Designing a nanobody against an Hcp family effector

How does a small protein grip a surface where charged side chains, exposed backbone and hydrophobic residues lie close together? Any polar group it covers gives up water and needs a new partner, while nonpolar groups need a matching shape. That is the problem posed by the strands and loops of this target, an Hcp family type VI secretion system effector. The binder is a nanobody with three binding loops, CDR1, CDR2 and CDR3.

Target sequence: MSMPTYLTIIGEKQKLITGGCSSLESIGNNYQLGREDQILVESFDQHFGRPQGAQSGHRIHGPFTITKMLDKSTPLLFEAWRTGETLSLCTLDWYRVSPGGFQEHYFTMVYKDALITDIHISMPRWRDPAVAHITPLETVTFTYRTIASTHETCGTMGSDYWDEGTSA

Starting nanobody: EVQLVESGGGLVQPGGSLRLSCAASGRTFEILYFGWFRQAPGQEREFVALILPSGLRTDYSDSAKGRFTISRDNAKNTVYLQMNSLKPEDTGVYFCAASRHPDRDFRYWGQGTQVTVSS

Here is the predicted structure of the unmutated complex.
Amino acid sequence: MSMPTYLTIIGEKQKLITGGCSSLESIGNNYQLGREDQILVESFDQHFGRPQGAQSGHRIHGPFTITKMLDKSTPLLFEAWRTGETLSLCTLDWYRVSPGGFQEHYFTMVYKDALITDIHISMPRWRDPAVAHITPLETVTFTYRTIASTHETCGTMGSDYWDEGTSA
Amino acid sequence: EVQLVESGGGLVQPGGSLRLSCAASGRTFEILYFGWFRQAPGQEREFVALILPSGLRTDYSDSAKGRFTISRDNAKNTVYLQMNSLKPEDTGVYFCAASRHPDRDFRYWGQGTQVTVSS
């Protein structure tokens, strides 16, 4: 069962970049009551690898990528990309429907000292009936210094550092 | 871990005002939702007010709306509850609470501060 995921971003200069980004004023009828200060994430992608190279066996981190609607954070994310602003905290919160029918926060990804490496904005041809229902989307790609994941209901955790992922 | 310390409670006459403060330490203050709750003797703890991380939206209980104002100062890591036009029914222990989530099932709580409204 699929539930929304939410991203919160704190920049070293701009502070709460995601403040108000999911308010009625920002995304209209898609507003997120209670979570107005978090990006409504349409998709998330990240991978980690350990290539079998010349006996090294070291870890290789990849960036994470999200897609989102254009919202109040969009110009601020552009500014962060333009200036190379360090994003001191990026937190992704996953929700699911509990057996009792309530939304529950079950998984968290925390990235520290992230940087935006790419922003791609696209709008499908709105007059094409096959895609007219698709809103304009912004795809943002981040690198980070540290990553931590937590399964909140099971209490399991894992963490690593991008630059030190090669030491194992 | 978030530590919350309330202050500003006391004895006040009906119609008077008080401002409660909640100093927060620990996790990043800027991502937290804050709320105020109160508990009268023999009663269950009840919701009073809520403020978003950005401060852009506040919610109040019916009994607090129009009389109480929740606010936050991110530079001082402090949350406030300005209580005006106090009534004897407002008497109780007031608790500051924090969560990373918007629901009213708050995870972090302060020790509480006593507010007494009597003539």

Every structure and binding effect here is computed, not measured. Residues are numbered sequentially along each chain, without an antibody numbering scheme. Each design adds one or more swaps to the parent, meaning the best nanobody so far, and is compared with it. Swaps carry forward only when a design becomes the new parent.

What does S54I, in CDR2, do to the starting complex?

Prediction: It destabilizes the complex greatly. Binder S54 hydrogen bonds to target D37 through both its backbone and its side chain, and with isoleucine no reliable binding arrangement emerges. A small hydroxyl probably suits this carboxylate in a way that a bulkier side chain cannot.

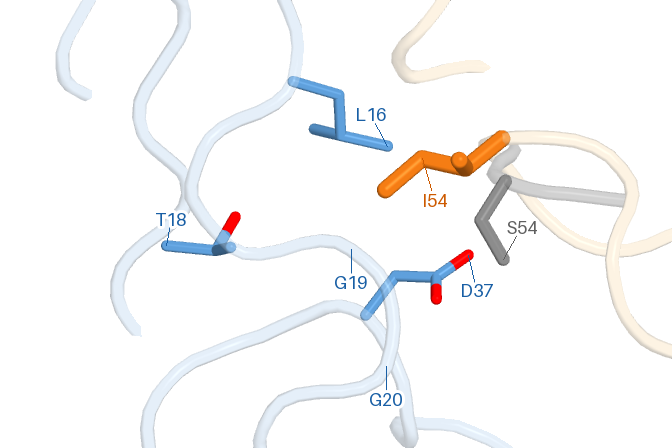
S54I overlaid on the parent's pose near target G19, G20 and D37, with the old side chain gray, the new one orange and target residues blue. Dashes in these pictures mark polar contacts in a single prediction; the text follows the consensus of the predictions, so the two can differ.

How does T28Y+I31A+Y33G+P102N, spanning CDR1 and CDR3, fare?

Prediction: The complex is strongly stabilized, and this design becomes the parent. Where binder T28 only grazes target L89, Y28 lies against both S88 and L89. Binder A31 keeps target I10 but gives up T8 and L89, and G33 loses the tyrosine's hydrogen bond to the target's G34 backbone. Binder N102 leaves target G34, stays against R35 and adds a hydrogen bond to Y95.

Nearby, binder H101 trades its hydrogen bond with target Y95 for one with D93, while binder R100 loses its salt bridge to D93. Better coverage of the leucine and rearranged polar pairs may explain the gain, but no swap can be credited individually.

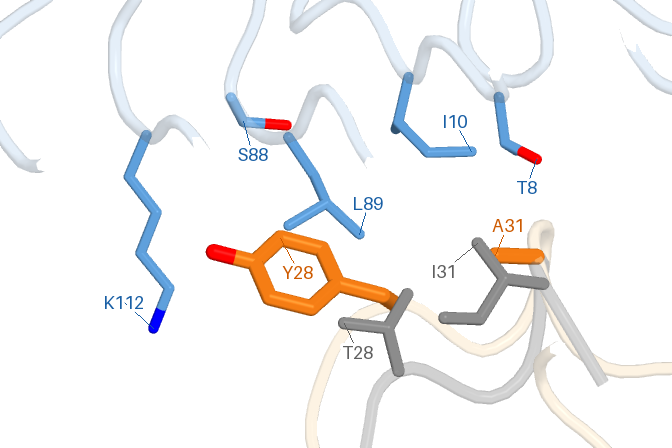
I31A and T28Y beside target T8, I10, S88 and L89.

What follows from R27I+L52Y+P53T+H101P?

Prediction: This design is much less stable in complex than its parent and cannot be placed with confidence. In the parent, binder R27 has no lasting contact, L52 and P53 rest on target E36 and D37, and binder H101 hydrogen bonds to target D93 and, through its backbone, Q38. Proline has neither an imidazole nor a backbone NH, making it one plausible cause.

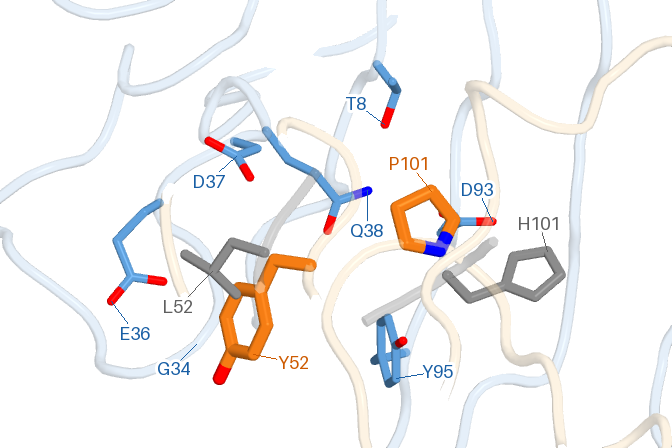
H101P and L52Y with target E36, D37, Q38 and D93.

What is the effect of E30L+L52K+H101Y+R107K?

Prediction: The swaps sharply destabilize the complex, leaving no dependable pose. In the parent, binder E30 meets target K15, L52 meets E36 and H101 bonds to D93, while binder R107 links target H105 and E152. Tyrosine may be too long to replace the histidine, and lysine keeps arginine's charge without its broad hydrogen-bonding group. These effects cannot be separated here.

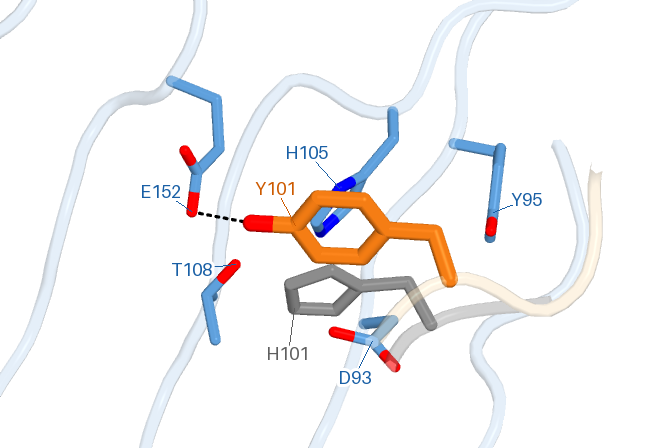
H101Y among target D93, Y95 and H105.

What happens with L52V alone?

Prediction: The stability of the complex is essentially unchanged, and the parent stays. Binder L52 packs against target E36, whereas the shorter valine only brushes E36 and D37. The leucine's extra reach seems to contribute little.

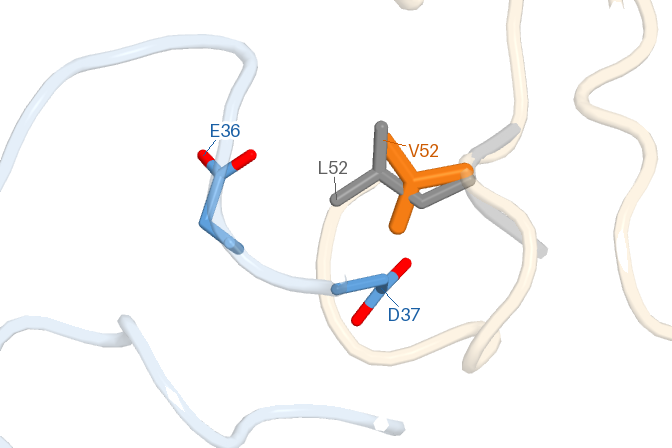
L52V next to target E36 and D37.

How does the complex respond to Y28F+R57Y+N102D+D103S?

Prediction: It is heavily destabilized, and the nanobody sits in a different place. Binder F28 now meets target Y161, Y57 lies on C154 and G155, and S103 bonds to the G155 backbone, with binder D102 just reaching target M157. Losing the salt bridge from binder R57 to target E36 and the hydrogen bond from binder N102 to target Y95 may release the original pose.

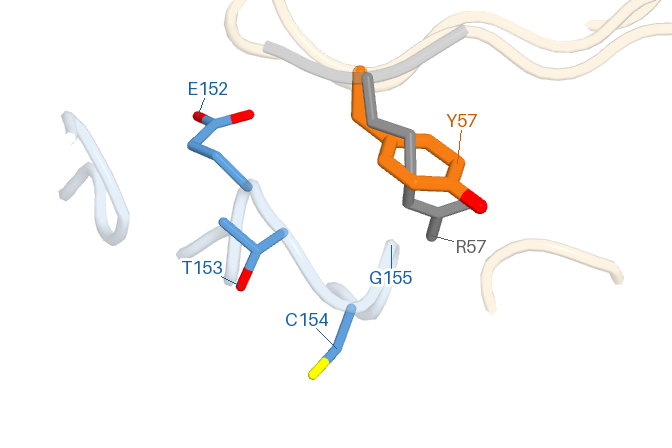
R57Y near target C154 and G155, with the parent overlaid on the new pose.

Where does R27K+Y28L+E30Q+D103K lead?

Prediction: A large destabilization results, again with a different pose. Binder residue 28 leaves target S88 and L89 for Y161, and residue 30 leaves K15 for K112. Binder K27 makes only glancing contact, while K103 pairs its backbone with that of target G155. The new contacts apparently fail to make up for the old ones.

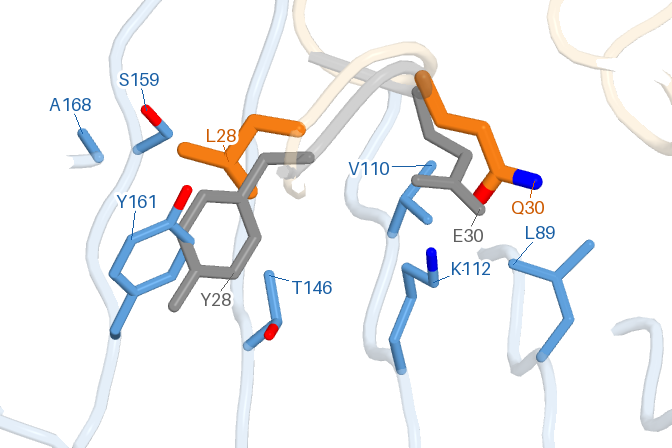
Y28L and E30Q near target L89, K112 and Y161, with the parent overlaid on the new pose.

What does R107Y, in CDR3, do by itself?

Prediction: It destabilizes the complex. Binder R107 forms a salt bridge with target E152 and a hydrogen bond with target H105, whereas tyrosine merely skims H105. Binder R100 picks up a salt bridge to E152, yet the design still falls short, suggesting that the placement of the positive charge matters.

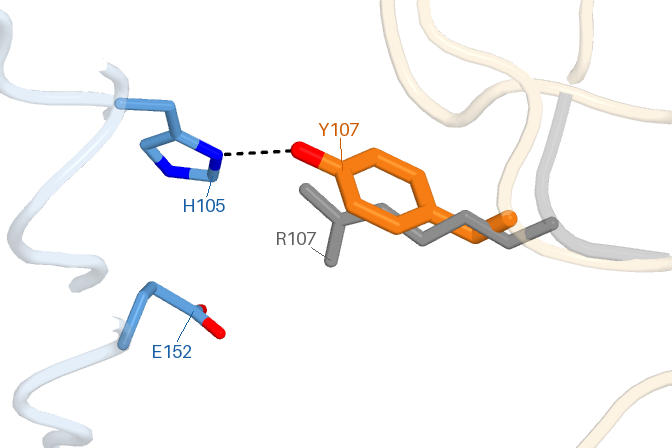
R107Y with target H105 and E152.

How does Y28H+E30M+L52Y+R107K compare with the parent?

Prediction: The complex is far less stable, and the pose shifts. Binder Y52 moves from target E36 to T150 and the stretch from G155 to M157. Binder H28 meets target Y161, M30 meets L89 and K112, and K107 has no steady partner. Even the unchanged binder residues A31, P53 and S54 lose their packing on target I10, D37 and G19, so the new contacts seem to come at the expense of the wider fit.

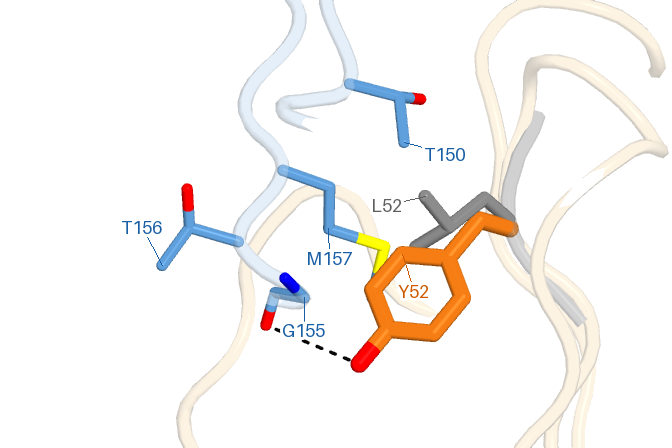
L52Y by target T150, G155, T156 and M157, with the parent superposed on the new pose.

What comes of Y28M+E30D+L56Y+R57H?

Prediction: Together they severely destabilize the complex, and no convincing pose is found. The swaps remove the ring lying on target S88 and L89 and the arginine paired with target E36. They also shorten the side chain at target K15 and add bulk near G20 and D37. Histidine, shorter and mostly neutral, is probably a poor substitute in the salt bridge.

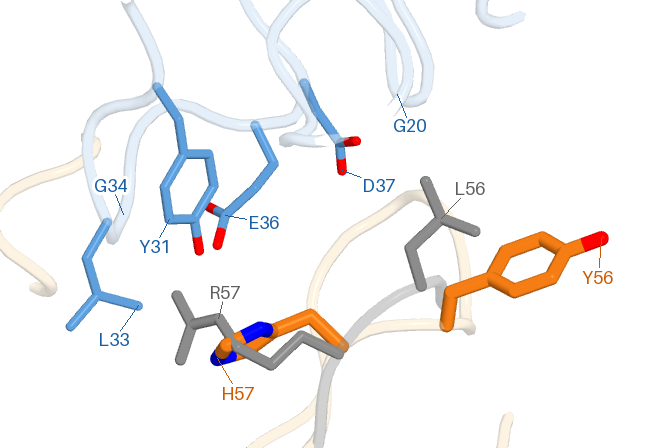
R57H and L56Y overlaid on the parent's pose near target G20, L33, E36 and D37.

And what of R27Y+Y28W+E30W+R57T?

Prediction: Stability drops steeply, and the nanobody's position becomes uncertain. Threonine cannot reproduce the salt bridge from binder R57 to target E36, and tryptophans may crowd the places where binder Y28 and E30 meet target L89 and K15. The result says little about any one of the new rings.

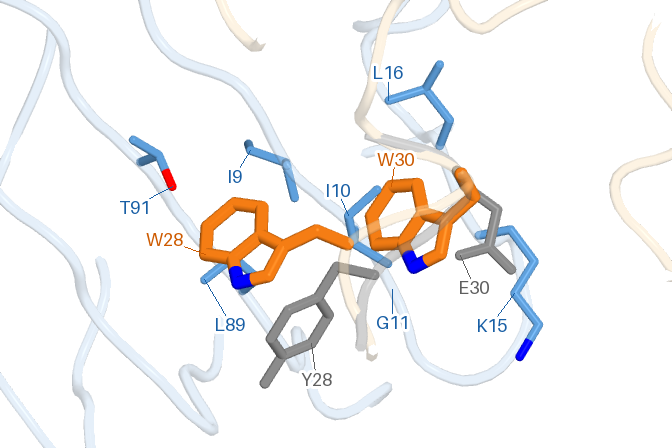
E30W and Y28W overlaid on the parent's pose near target I10, K15, L16 and L89.

What does E30D+L52T+S54K+R104E do?

Prediction: It greatly destabilizes the complex, with no trustworthy pose to inspect. In the parent, binder S54 nestles against target G19 while bonding to D37. Lysine might look attractive beside an aspartate but, like isoleucine, may not fit. The other swaps, near target K15, E36 and L33, could also contribute.

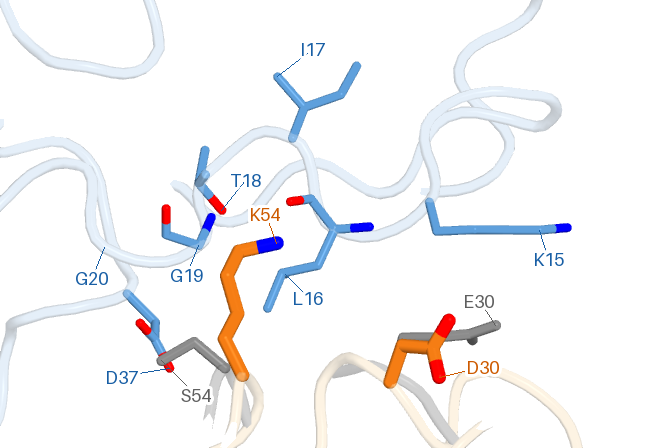
S54K and E30D superposed on the parent's pose near target K15, G19 and D37.

How does R27W, in CDR1, fare?

Prediction: The swap stabilizes the complex, and this design becomes the parent. Binder R27 has no lasting contact, whereas W27 packs against target L89, which binder Y28 also touches. The broad indole ring probably helps shield this hydrophobic side chain from water.

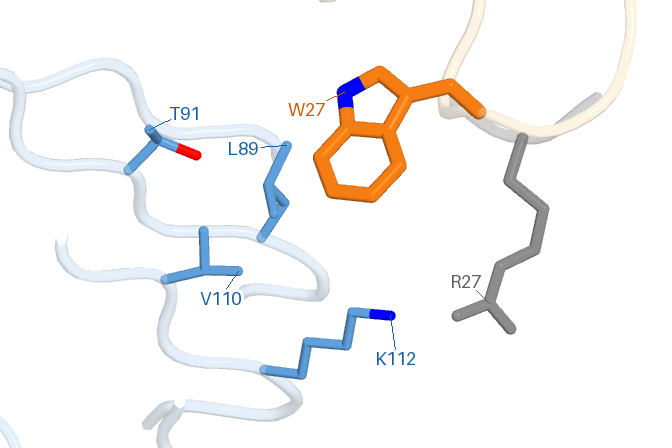
R27W with target L89, T91, V110 and K112.

What is the outcome of Y28T+L52N+N102L+D105G?

Prediction: The complex is strongly destabilized and has no well-defined pose. Binder residue 28 loses the ring that covers target S88 and L89, and leucine cannot supply the side-chain hydrogen bond from binder N102 to target Y95. Either loss could matter, as could altering binder L52 at target E36 and D37, or binder D105, which grazes target H105.

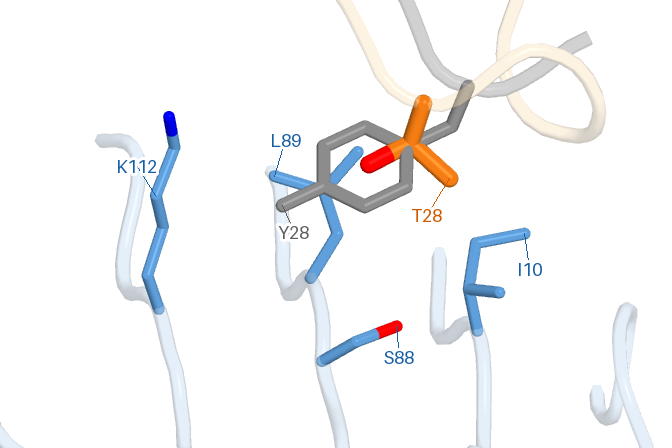
Y28T beside target I10, S88 and L89.

What happens with W27I+L52A+S54I+R107E?

Prediction: This combination destabilizes the complex by a wide margin, and no reliable placement emerges. It includes S54I, already very unfavorable in the starting nanobody, and trims the side chains resting on target L89, E36 and D37. It also puts a negative charge where binder R107 pairs with target E152, which probably causes repulsion.

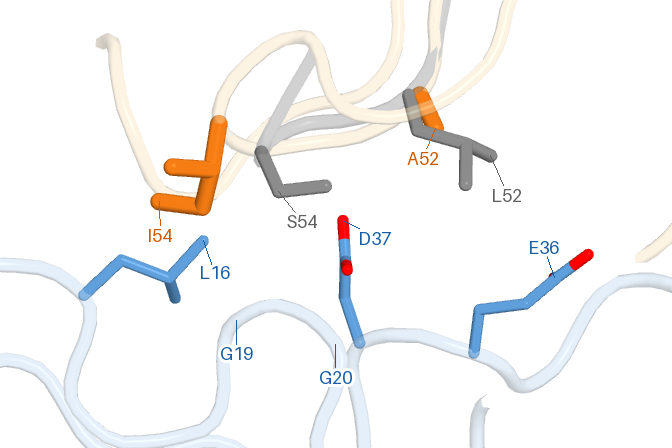
S54I and L52A overlaid on the parent's pose near target G19, E36 and D37.

How does W27Q+E30D+L52V+P53I affect the complex?

Prediction: It brings a large loss of stability. Binder Q27 gives up target L89 and only brushes K112, while V52 loosens on E36 and D37. There are gains, with binder D30 on target I10, I53 reaching L16, and H101 engaging R35 and Y95. However, binder Y28 loses target S88, S54 loses G19, and H101 loses its backbone bond to Q38. These losses across all three loops apparently outweigh the gains.

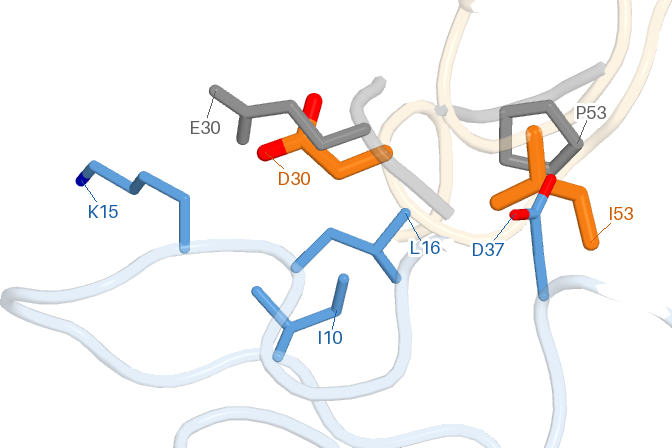
P53I and E30D with target I10, K15, L16 and D37.

What does A31T, in CDR1, do on its own?

Prediction: It strongly destabilizes the complex. Binder T31 keeps target I10 and adds T8, but binder L52 comes away from target D37, and the hydrogen bonds from binder H101 and N102 to target Q38 and Y95 disappear. A branched side chain here may prop the interface apart. That would be consistent with the earlier gain when isoleucine gives way to alanine, although that swap is never tested alone.

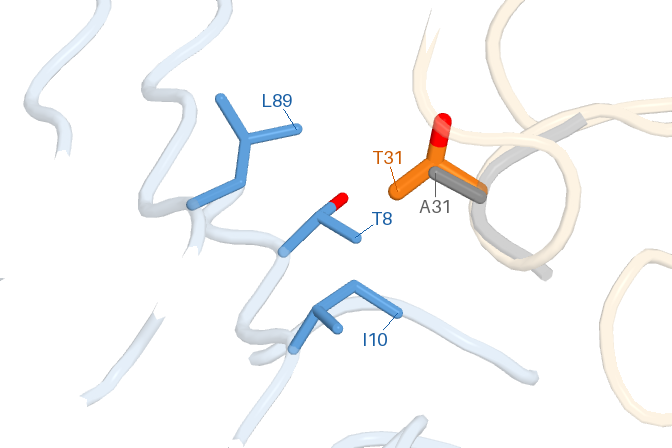
A31T beside target T8, I10 and L89.

The best design overall is R27W+T28Y+I31A+Y33G+P102N, which is predicted to stabilize the complex greatly relative to the start and has a confidently modelled interface.

Final nanobody: EVQLVESGGGLVQPGGSLRLSCAASGWYFEALGFGWFRQAPGQEREFVALILPSGLRTDYSDSAKGRFTISRDNAKNTVYLQMNSLKPEDTGVYFCAASRHNDRDFRYWGQGTQVTVSS

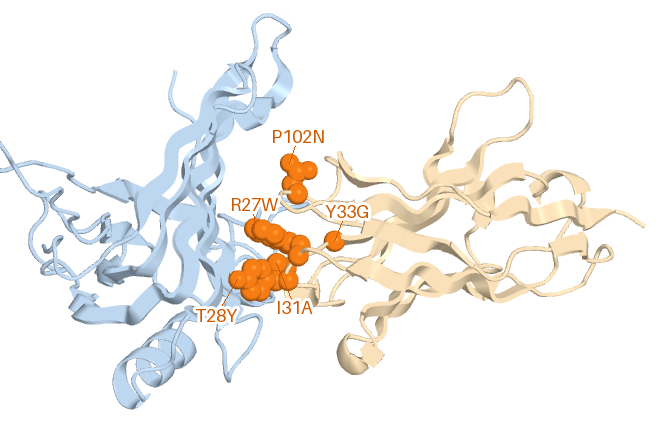
The whole final complex, with the target pale blue, the binder pale orange and side chains that differ from the start as orange spheres.

Against this target, the predictions favor a CDR1 that covers the hydrophobic strand residues: aromatic W27 and Y28 on target L89, and a small A31 on target I10. In CDR2 they favor partners for the target's acidic loop, with a small, hydrogen-bonding S54 and a compact P53 at target D37 and a positive R57 at target E36. Binder position 52 accepts leucine or valine. In CDR3 they favor polar side chains, with binder H101 bonding to target D93 and Q38, N102 to target Y95, and R107 to target H105 and E152.

Single swaps support the preferences at binder positions 27, 31, 52, 54 and 107, while the rest are inferred from contacts and combined swaps. The predictions argue against bulk at 54, branching at 31, losing the arginine at 107, and any new contact that pulls the other loops away from their partners.